A nanobody against a Eubacteriales acyl carrier protein

The starting design was a nanobody that sat with all three CDR loops against a largely helical, acidic acyl carrier protein from Eubacteriales. Every structure and binding outcome here came from computation, and none from experiment.

Target: MDERKLLEIIAEFTNYDADQLEPDMHFVDDLGIDSLDLAQIILSAESEFDVELEEEVADGIETVGDAIELLKAKLEEQE

Starting nanobody: QVQLVESGGGLVQPGGSLRLSCAASGSGVRIRFFGWYRQAPGEQRESVASMLSPAYIDYADSVKGRFTISRDNAKNTVALQMNSLKPEDTAVYYCHALTLAGGEIFHYWGQGTQVTVSS

The two are predicted to dock like this:
Amino acid sequence: MDERKLLEIIAEFTNYDADQLEPDMHFVDDLGIDSLDLAQIILSAESEFDVELEEEVADGIETVGDAIELLKAKLEEQE
Amino acid sequence: QVQLVESGGGLVQPGGSLRLSCAASGSGVRIRFFGWYRQAPGEQRESVASMLSPAYIDYADSVKGRFTISRDNAKNTVALQMNSLKPEDTAVYYCHALTLAGGEIFHYWGQGTQVTVSS
């Protein structure tokens, strides 16, 4: 899984570069990402990684690390 | 293509309530995100409420505590319960939806429904 690509997608909605994102950063409290931003991140990840994420996927992610682990698990599931 | 149809607008007195509804229809398209925007004459369109999931709901400060967004995924509908309405809430309210189709992200907008708060 190209974790770097996911970080680049997330960074586009923040004031950080992809290199500055840490797994324990919270989307809302640390990165200032609102629900529209997160929706676009999810859709961009679906497009980039050619996956279909669960409708309730957002409920399982609060931090950058959550997003990484969820995407990893999804990609392994499709193999 | 997704089509969004709003309903529930109208004329109401200050302090009153209205419930807006938006139905999404379209072949083979999952709606990831719903939002409500509004635009008063001569103003820019502004976000009112949006919902990605029960854990990710946003409200404009001016409506917080008075408006409640909800969605029914089985019916692909979103609603906006508007309580304690003020003249400042007078606007055309638009339903907004976000989806992925063919690897591209699409924004869809309804035609709008007029809400008028006046005595």

Numbering runs sequentially along each chain, without an antibody scheme. CDR1 and CDR3 covered the target helix bearing Leu36, Ala39 and Leu43, with the binder's Arg30 and Arg32 pairing with target Glu46. CDR2 lay between target Ser35 and Asp59, and the framework reached target Glu55. Each mutant was built on the best design so far and compared with it.

1. Leu98Thr changed a CDR3 leucine that rested against target Leu36, Gln40 and Leu43. Computed binding went down sharply, and no reliable binding arrangement emerged. A short, polar threonine probably could not cover this greasy stretch of helix.

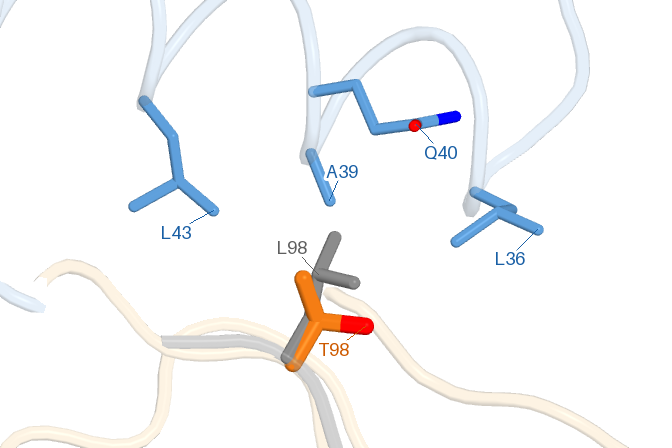
Leu98Thr by target Leu36, Gln40 and Leu43, with the old side chain gray, the new one orange and target residues blue. Throughout, dashed lines are the polar contacts of just the one model drawn; the discussion ignores those that don't recur across predictions.

2. Arg32Leu + Leu98His changed that leucine and a CDR1 arginine, which touched target Ile42 and Leu43, salt-bridged Glu46 and hydrogen-bonded to the backbone of Leu53 and Glu54. The mutant was far less likely to bind, by the model, and its placement was uncertain. Losing the charge pair, putting a polar ring on a hydrophobic patch, or both could have been responsible.

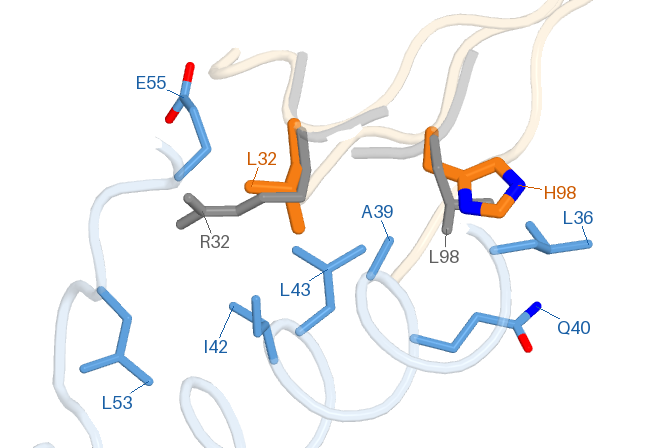
Arg32Leu + Leu98His near target Leu36, Ile42, Leu43 and Leu53.

3. Tyr56Trp enlarged a CDR2 ring that lay against target Val28, Leu38 and Ala58 and hydrogen-bonded to the Ile61 backbone. The modelled interaction got stronger, and the swap was kept. Tryptophan preserved those contacts, reached target Phe27, Asp34 and Ser35, and added a hydrogen bond to the Ala58 backbone. The broader ring likely filled this site more completely.

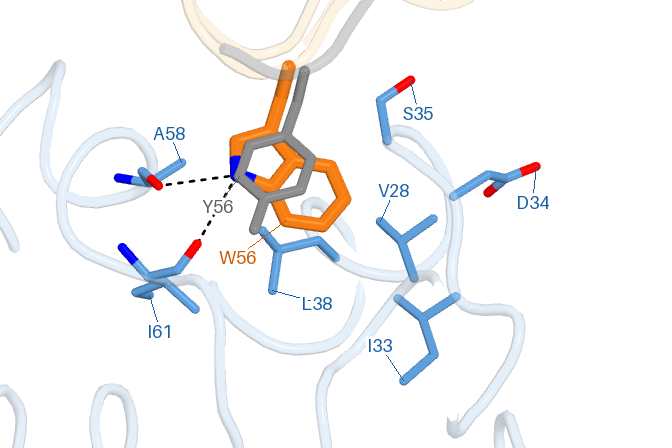
Tyr56Trp among target Val28, Ser35, Leu38, Ala58 and Ile61.

4. Pro54Lys + Ala55Lys altered CDR2 beside target Asp59, which the proline grazed and the alanine held by direct contact and a backbone hydrogen bond. The pair came out ahead in the prediction and was carried forward. Local contacts were unchanged, though binder Asn73 regained a contact with target Glu55. Added positive charge may have suited the acidic target, but neither lysine formed a salt bridge or could be credited alone.

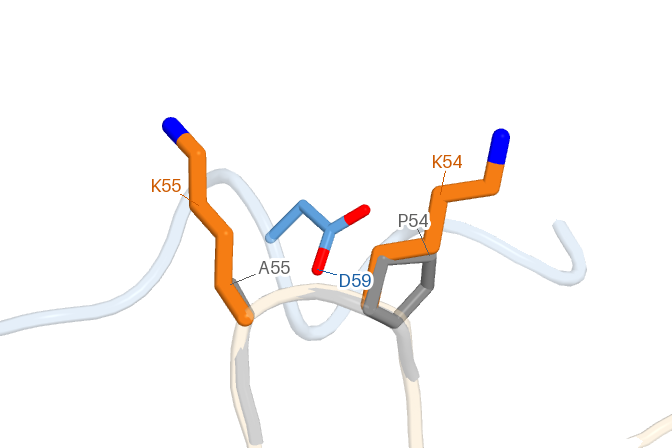
Pro54Lys + Ala55Lys beside target Asp59.

5. Ser53Arg + Lys55Tyr replaced two CDR2 residues that hydrogen-bonded to target Asp59. This was expected to reduce affinity greatly. The nanobody shifted: Arg53 paired with target Glu46 and Glu52, Tyr55 leaned on Glu55, and binder Arg30 lost its bridge to Glu46. The new salt bridges apparently could not make up for the disrupted arrangement.

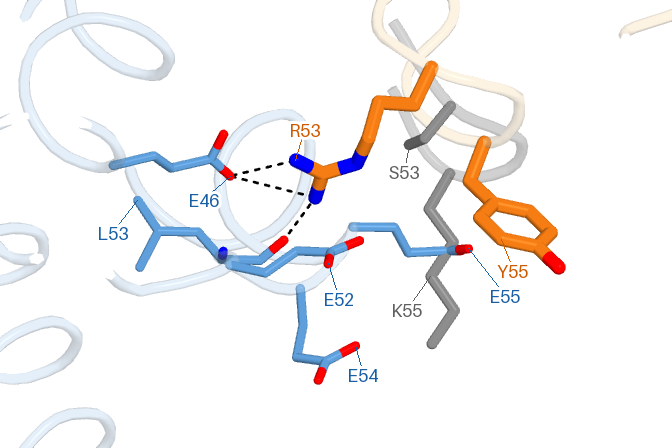
Ser53Arg + Lys55Tyr near target Glu46, Glu52 and Glu55, with the old binder laid onto the new pose.

6. Ser53Gly + Asp58Asn changed the serine bonded to target Asp59 and a CDR2 aspartate that hydrogen-bonded to target Ser35, close to the like-charged Asp34. Computed binding went down. Asparagine kept the Ser35 bonds without the repulsion, while glycine lost the Asp59 bond. That loss, perhaps with a looser loop, may have outweighed any relief.

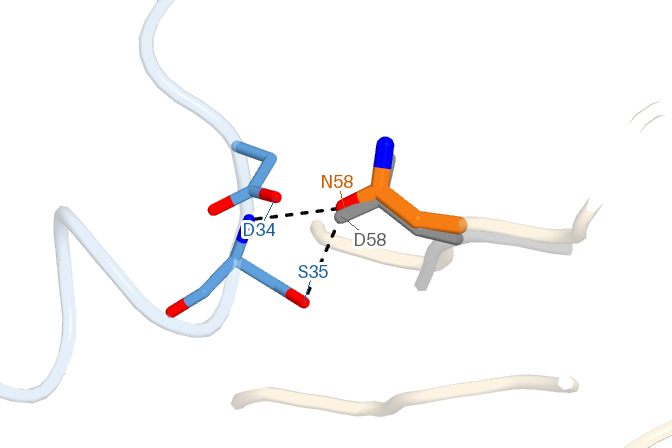
Asp58Asn beside target Asp34 and Ser35.

7. Ser53Gln + Ile105Trp enlarged the same serine and a CDR3 isoleucine resting on target Leu43. The modelled interaction got much weaker. Yet glutamine still bonded to target Asp59 and reached Glu55, while tryptophan touched Gln40 and Leu43. The bulk may have displaced neighbours, since binder Leu52 left target Ala58 and binder Lys55 lost its backbone bond to Asp59.

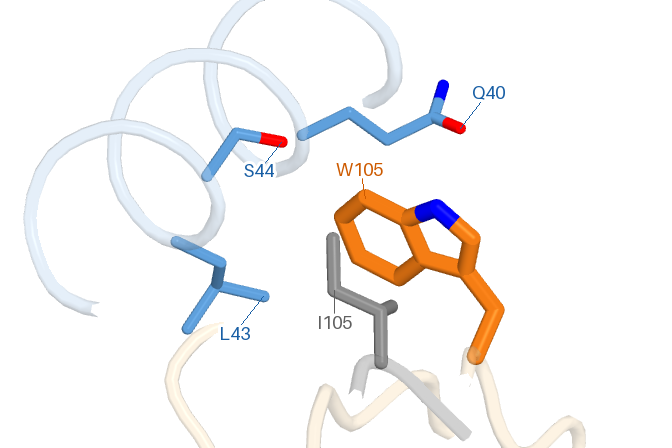
Ser53Gln's partner swap, Ile105Trp, by target Gln40, Leu43 and Ser44.

8. Ser50Tyr + Ser53Ala replaced the CDR2 serines bonded to target Ser35 and Asp59, respectively. The mutant came out behind in the prediction. Tyrosine lay against target Ser35 and Leu36, alanine only brushed its surroundings, and binder Arg30 traded target Glu46 for Glu55. Both serine hydrogen bonds were gone, and either loss could have mattered.

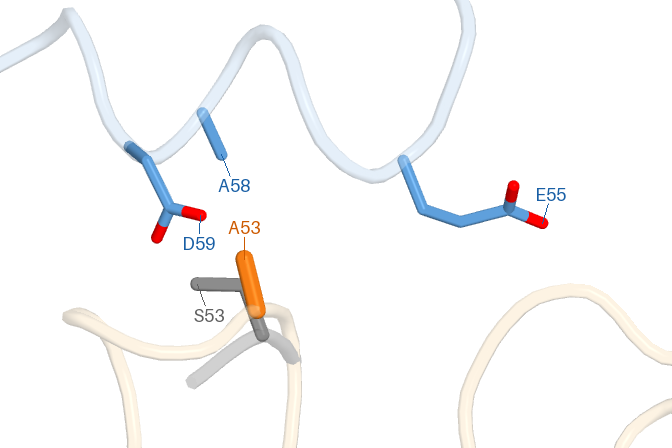
Ser53Ala near target Glu55, Ala58 and Asp59.

9. Gly28Thr added a side chain at a CDR1 position with no lasting target contact. Computed binding stayed about level, and the swap was not kept. Threonine also stayed clear of the target, which probably explained the indifference.

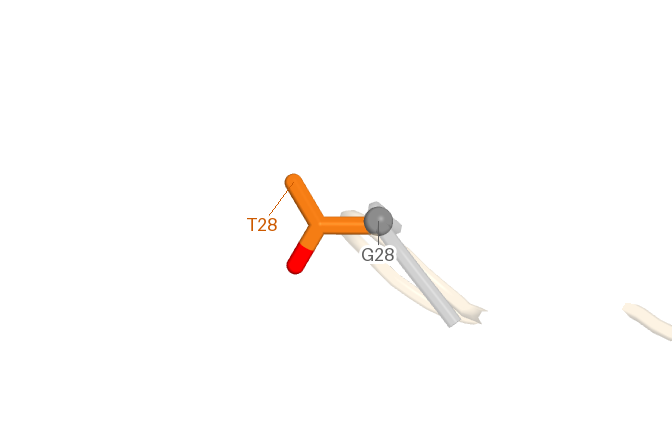
Gly28Thr, with no target residue close enough to draw.

10. Arg32His + Trp56His changed the arginine bridging target Glu46 and the tryptophan lying against target Phe27, Val28 and Leu38. By the model, this mutant was less likely to bind. His32 retained only target Leu43, while His56 kept Leu38, Ala58 and its backbone bonds but lost the wider contacts. Histidine seemed too small for either job, though the two effects were not separated.

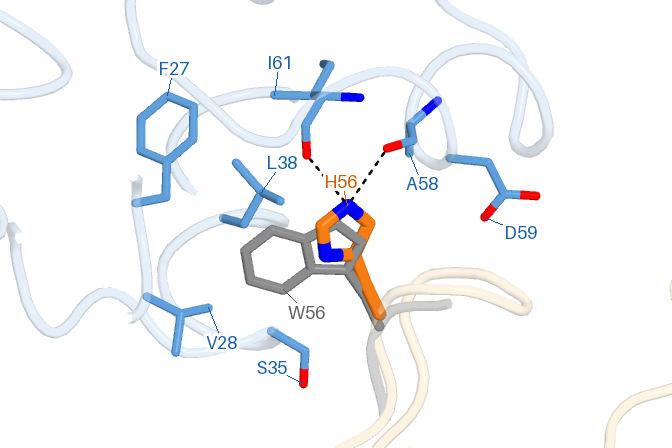
Trp56His among target Phe27, Val28, Leu38, Ala58 and Ile61.

11. Phe33Tyr + Ser50Arg changed a CDR1 ring covering target Ser35, Leu36 and Ala39, and the serine bonded to Ser35. Predicted affinity hardly moved, so neither swap was adopted. Tyrosine kept the ring's contacts, and arginine exchanged the hydrogen bond for a salt bridge to target Asp34 and contact with Leu36, plausibly an even trade.

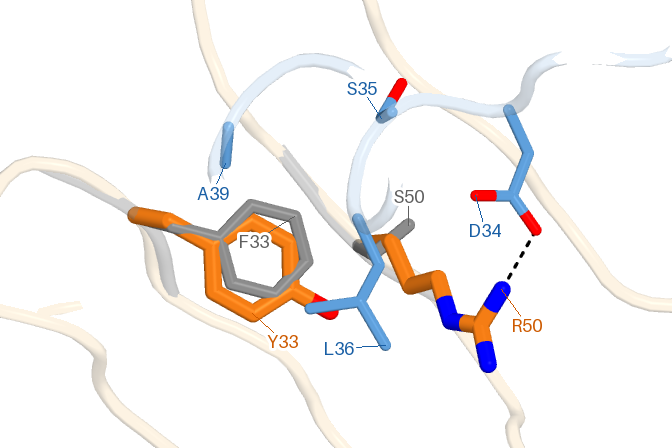
Phe33Tyr + Ser50Arg by target Asp34, Ser35, Leu36 and Ala39.

12. Ala101Tyr placed a ring at a CDR3 position that did not steadily touch the target. The prediction was essentially a tie, and alanine stayed. Tyrosine found no partner either, so its extra surface presumably went unused.

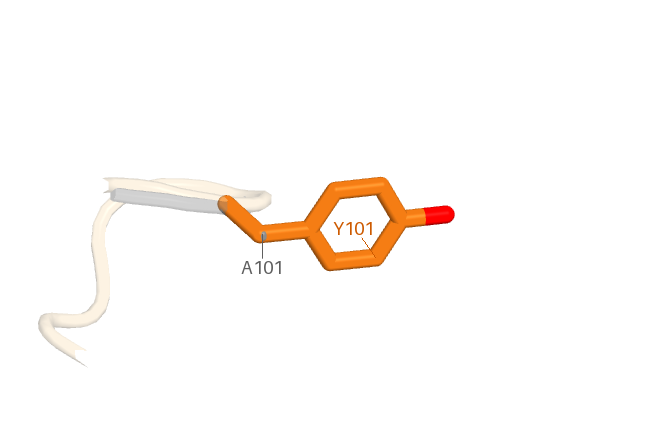
Ala101Tyr, with no target residue in drawing range.

13. Leu100Phe replaced a CDR3 leucine lying against target Glu46 and Ser47. The modelled interaction weakened. The ring touched target Leu43 and Ser47 but left Glu46, and binder Gly103 lost its backbone bond to Ser47. The stiffer, larger side chain may have nudged the loop out of place.

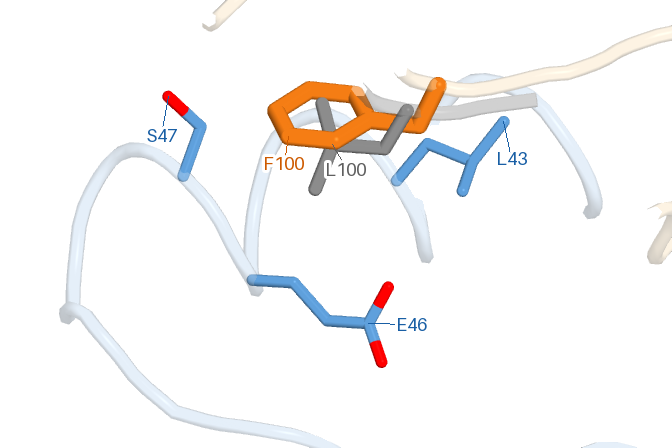
Leu100Phe against target Leu43, Glu46 and Ser47.

14. Ser53Gly + Leu100Val shortened that leucine and the serine bonded to target Asp59. The combination was expected to reduce affinity. Valine reached only target Leu43, and glycine again lost the hydrogen bond. Either could have cost more than binder Lys54 gained from a new salt bridge to target Glu56.

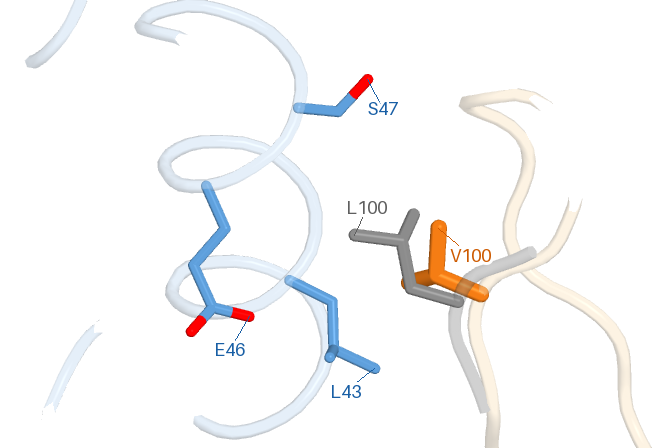
Leu100Val near target Leu43, Glu46 and Ser47.

15. Phe34Trp enlarged a CDR1 residue with no stable target contact. Computed binding went up, and this became the best design so far. Tryptophan did not engage the target either. Binder Leu100 gained target Leu43, while binder Arg30 lost its Glu46 bridge. The contacts did not explain the result, though the ring may have adjusted the loops from within.

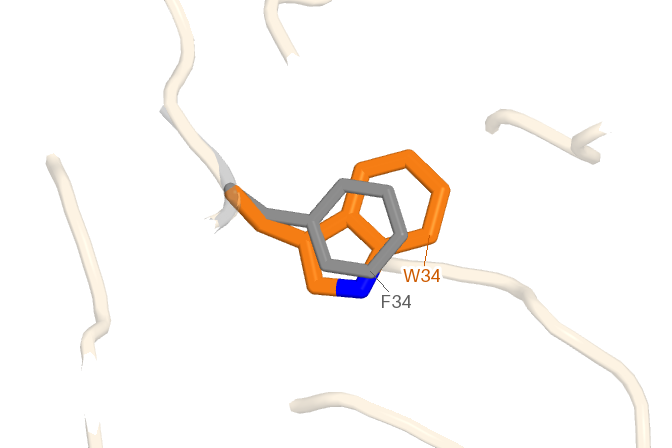
Phe34Trp, with no target residue near enough to show.

16. Lys54Tyr + Ile105Arg changed the lysine skimming target Asp59 and the isoleucine now resting on target Gln40 and Leu43. The mutant fell far behind in the prediction. Tyrosine still only skimmed Asp59, and arginine kept the isoleucine's contacts and hydrogen-bonded to Gln40. A charge beside Leu43, or the charge lost from CDR2, may have hurt, but the contacts did not settle it.

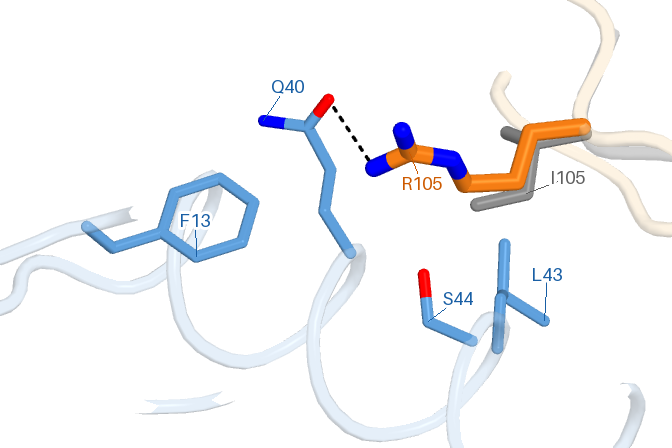
Ile105Arg among target Phe13, Gln40, Leu43 and Ser44.

The best design overall carried Phe34Trp + Pro54Lys + Ala55Lys + Tyr56Trp. It came out far ahead of the start in the prediction, with a confidently modelled interface.

Final nanobody: QVQLVESGGGLVQPGGSLRLSCAASGSGVRIRFWGWYRQAPGEQRESVASMLSKKWIDYADSVKGRFTISRDNAKNTVALQMNSLKPEDTAVYYCHALTLAGGEIFHYWGQGTQVTVSS

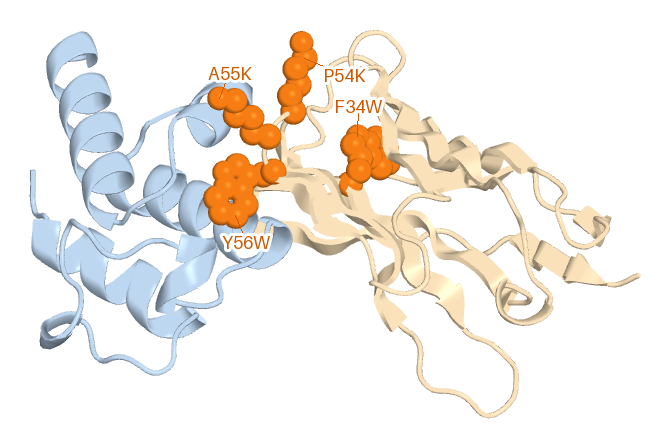
The final complex, with the target pale blue, the binder pale orange and the changed side chains as orange spheres.

So what did this target want? The predictions favored hydrophobic cover for its Leu36 to Leu43 stretch, supplied by binder Phe33, Leu98, Leu100 and Ile105, and a broad aromatic at binder position 56 against target Phe27, Val28 and Leu38. Single swaps supported leucine at 98 and 100 and tryptophan at 56, as well as tryptophan at 34, away from direct contact.

Around that core, the predictions favored positive charge facing the acidic rim, with binder Arg32 on target Glu46 and lysines at binder 54 and 55, along with a small hydrogen-bonding Ser53 at target Asp59. These preferences were less certain, because they came from paired swaps. The things to avoid were a polar residue at binder 98, a bulky ring at 100 and, more tentatively, replacing Arg32, Ser53 or Ile105. A new salt bridge did not by itself mean stronger predicted binding.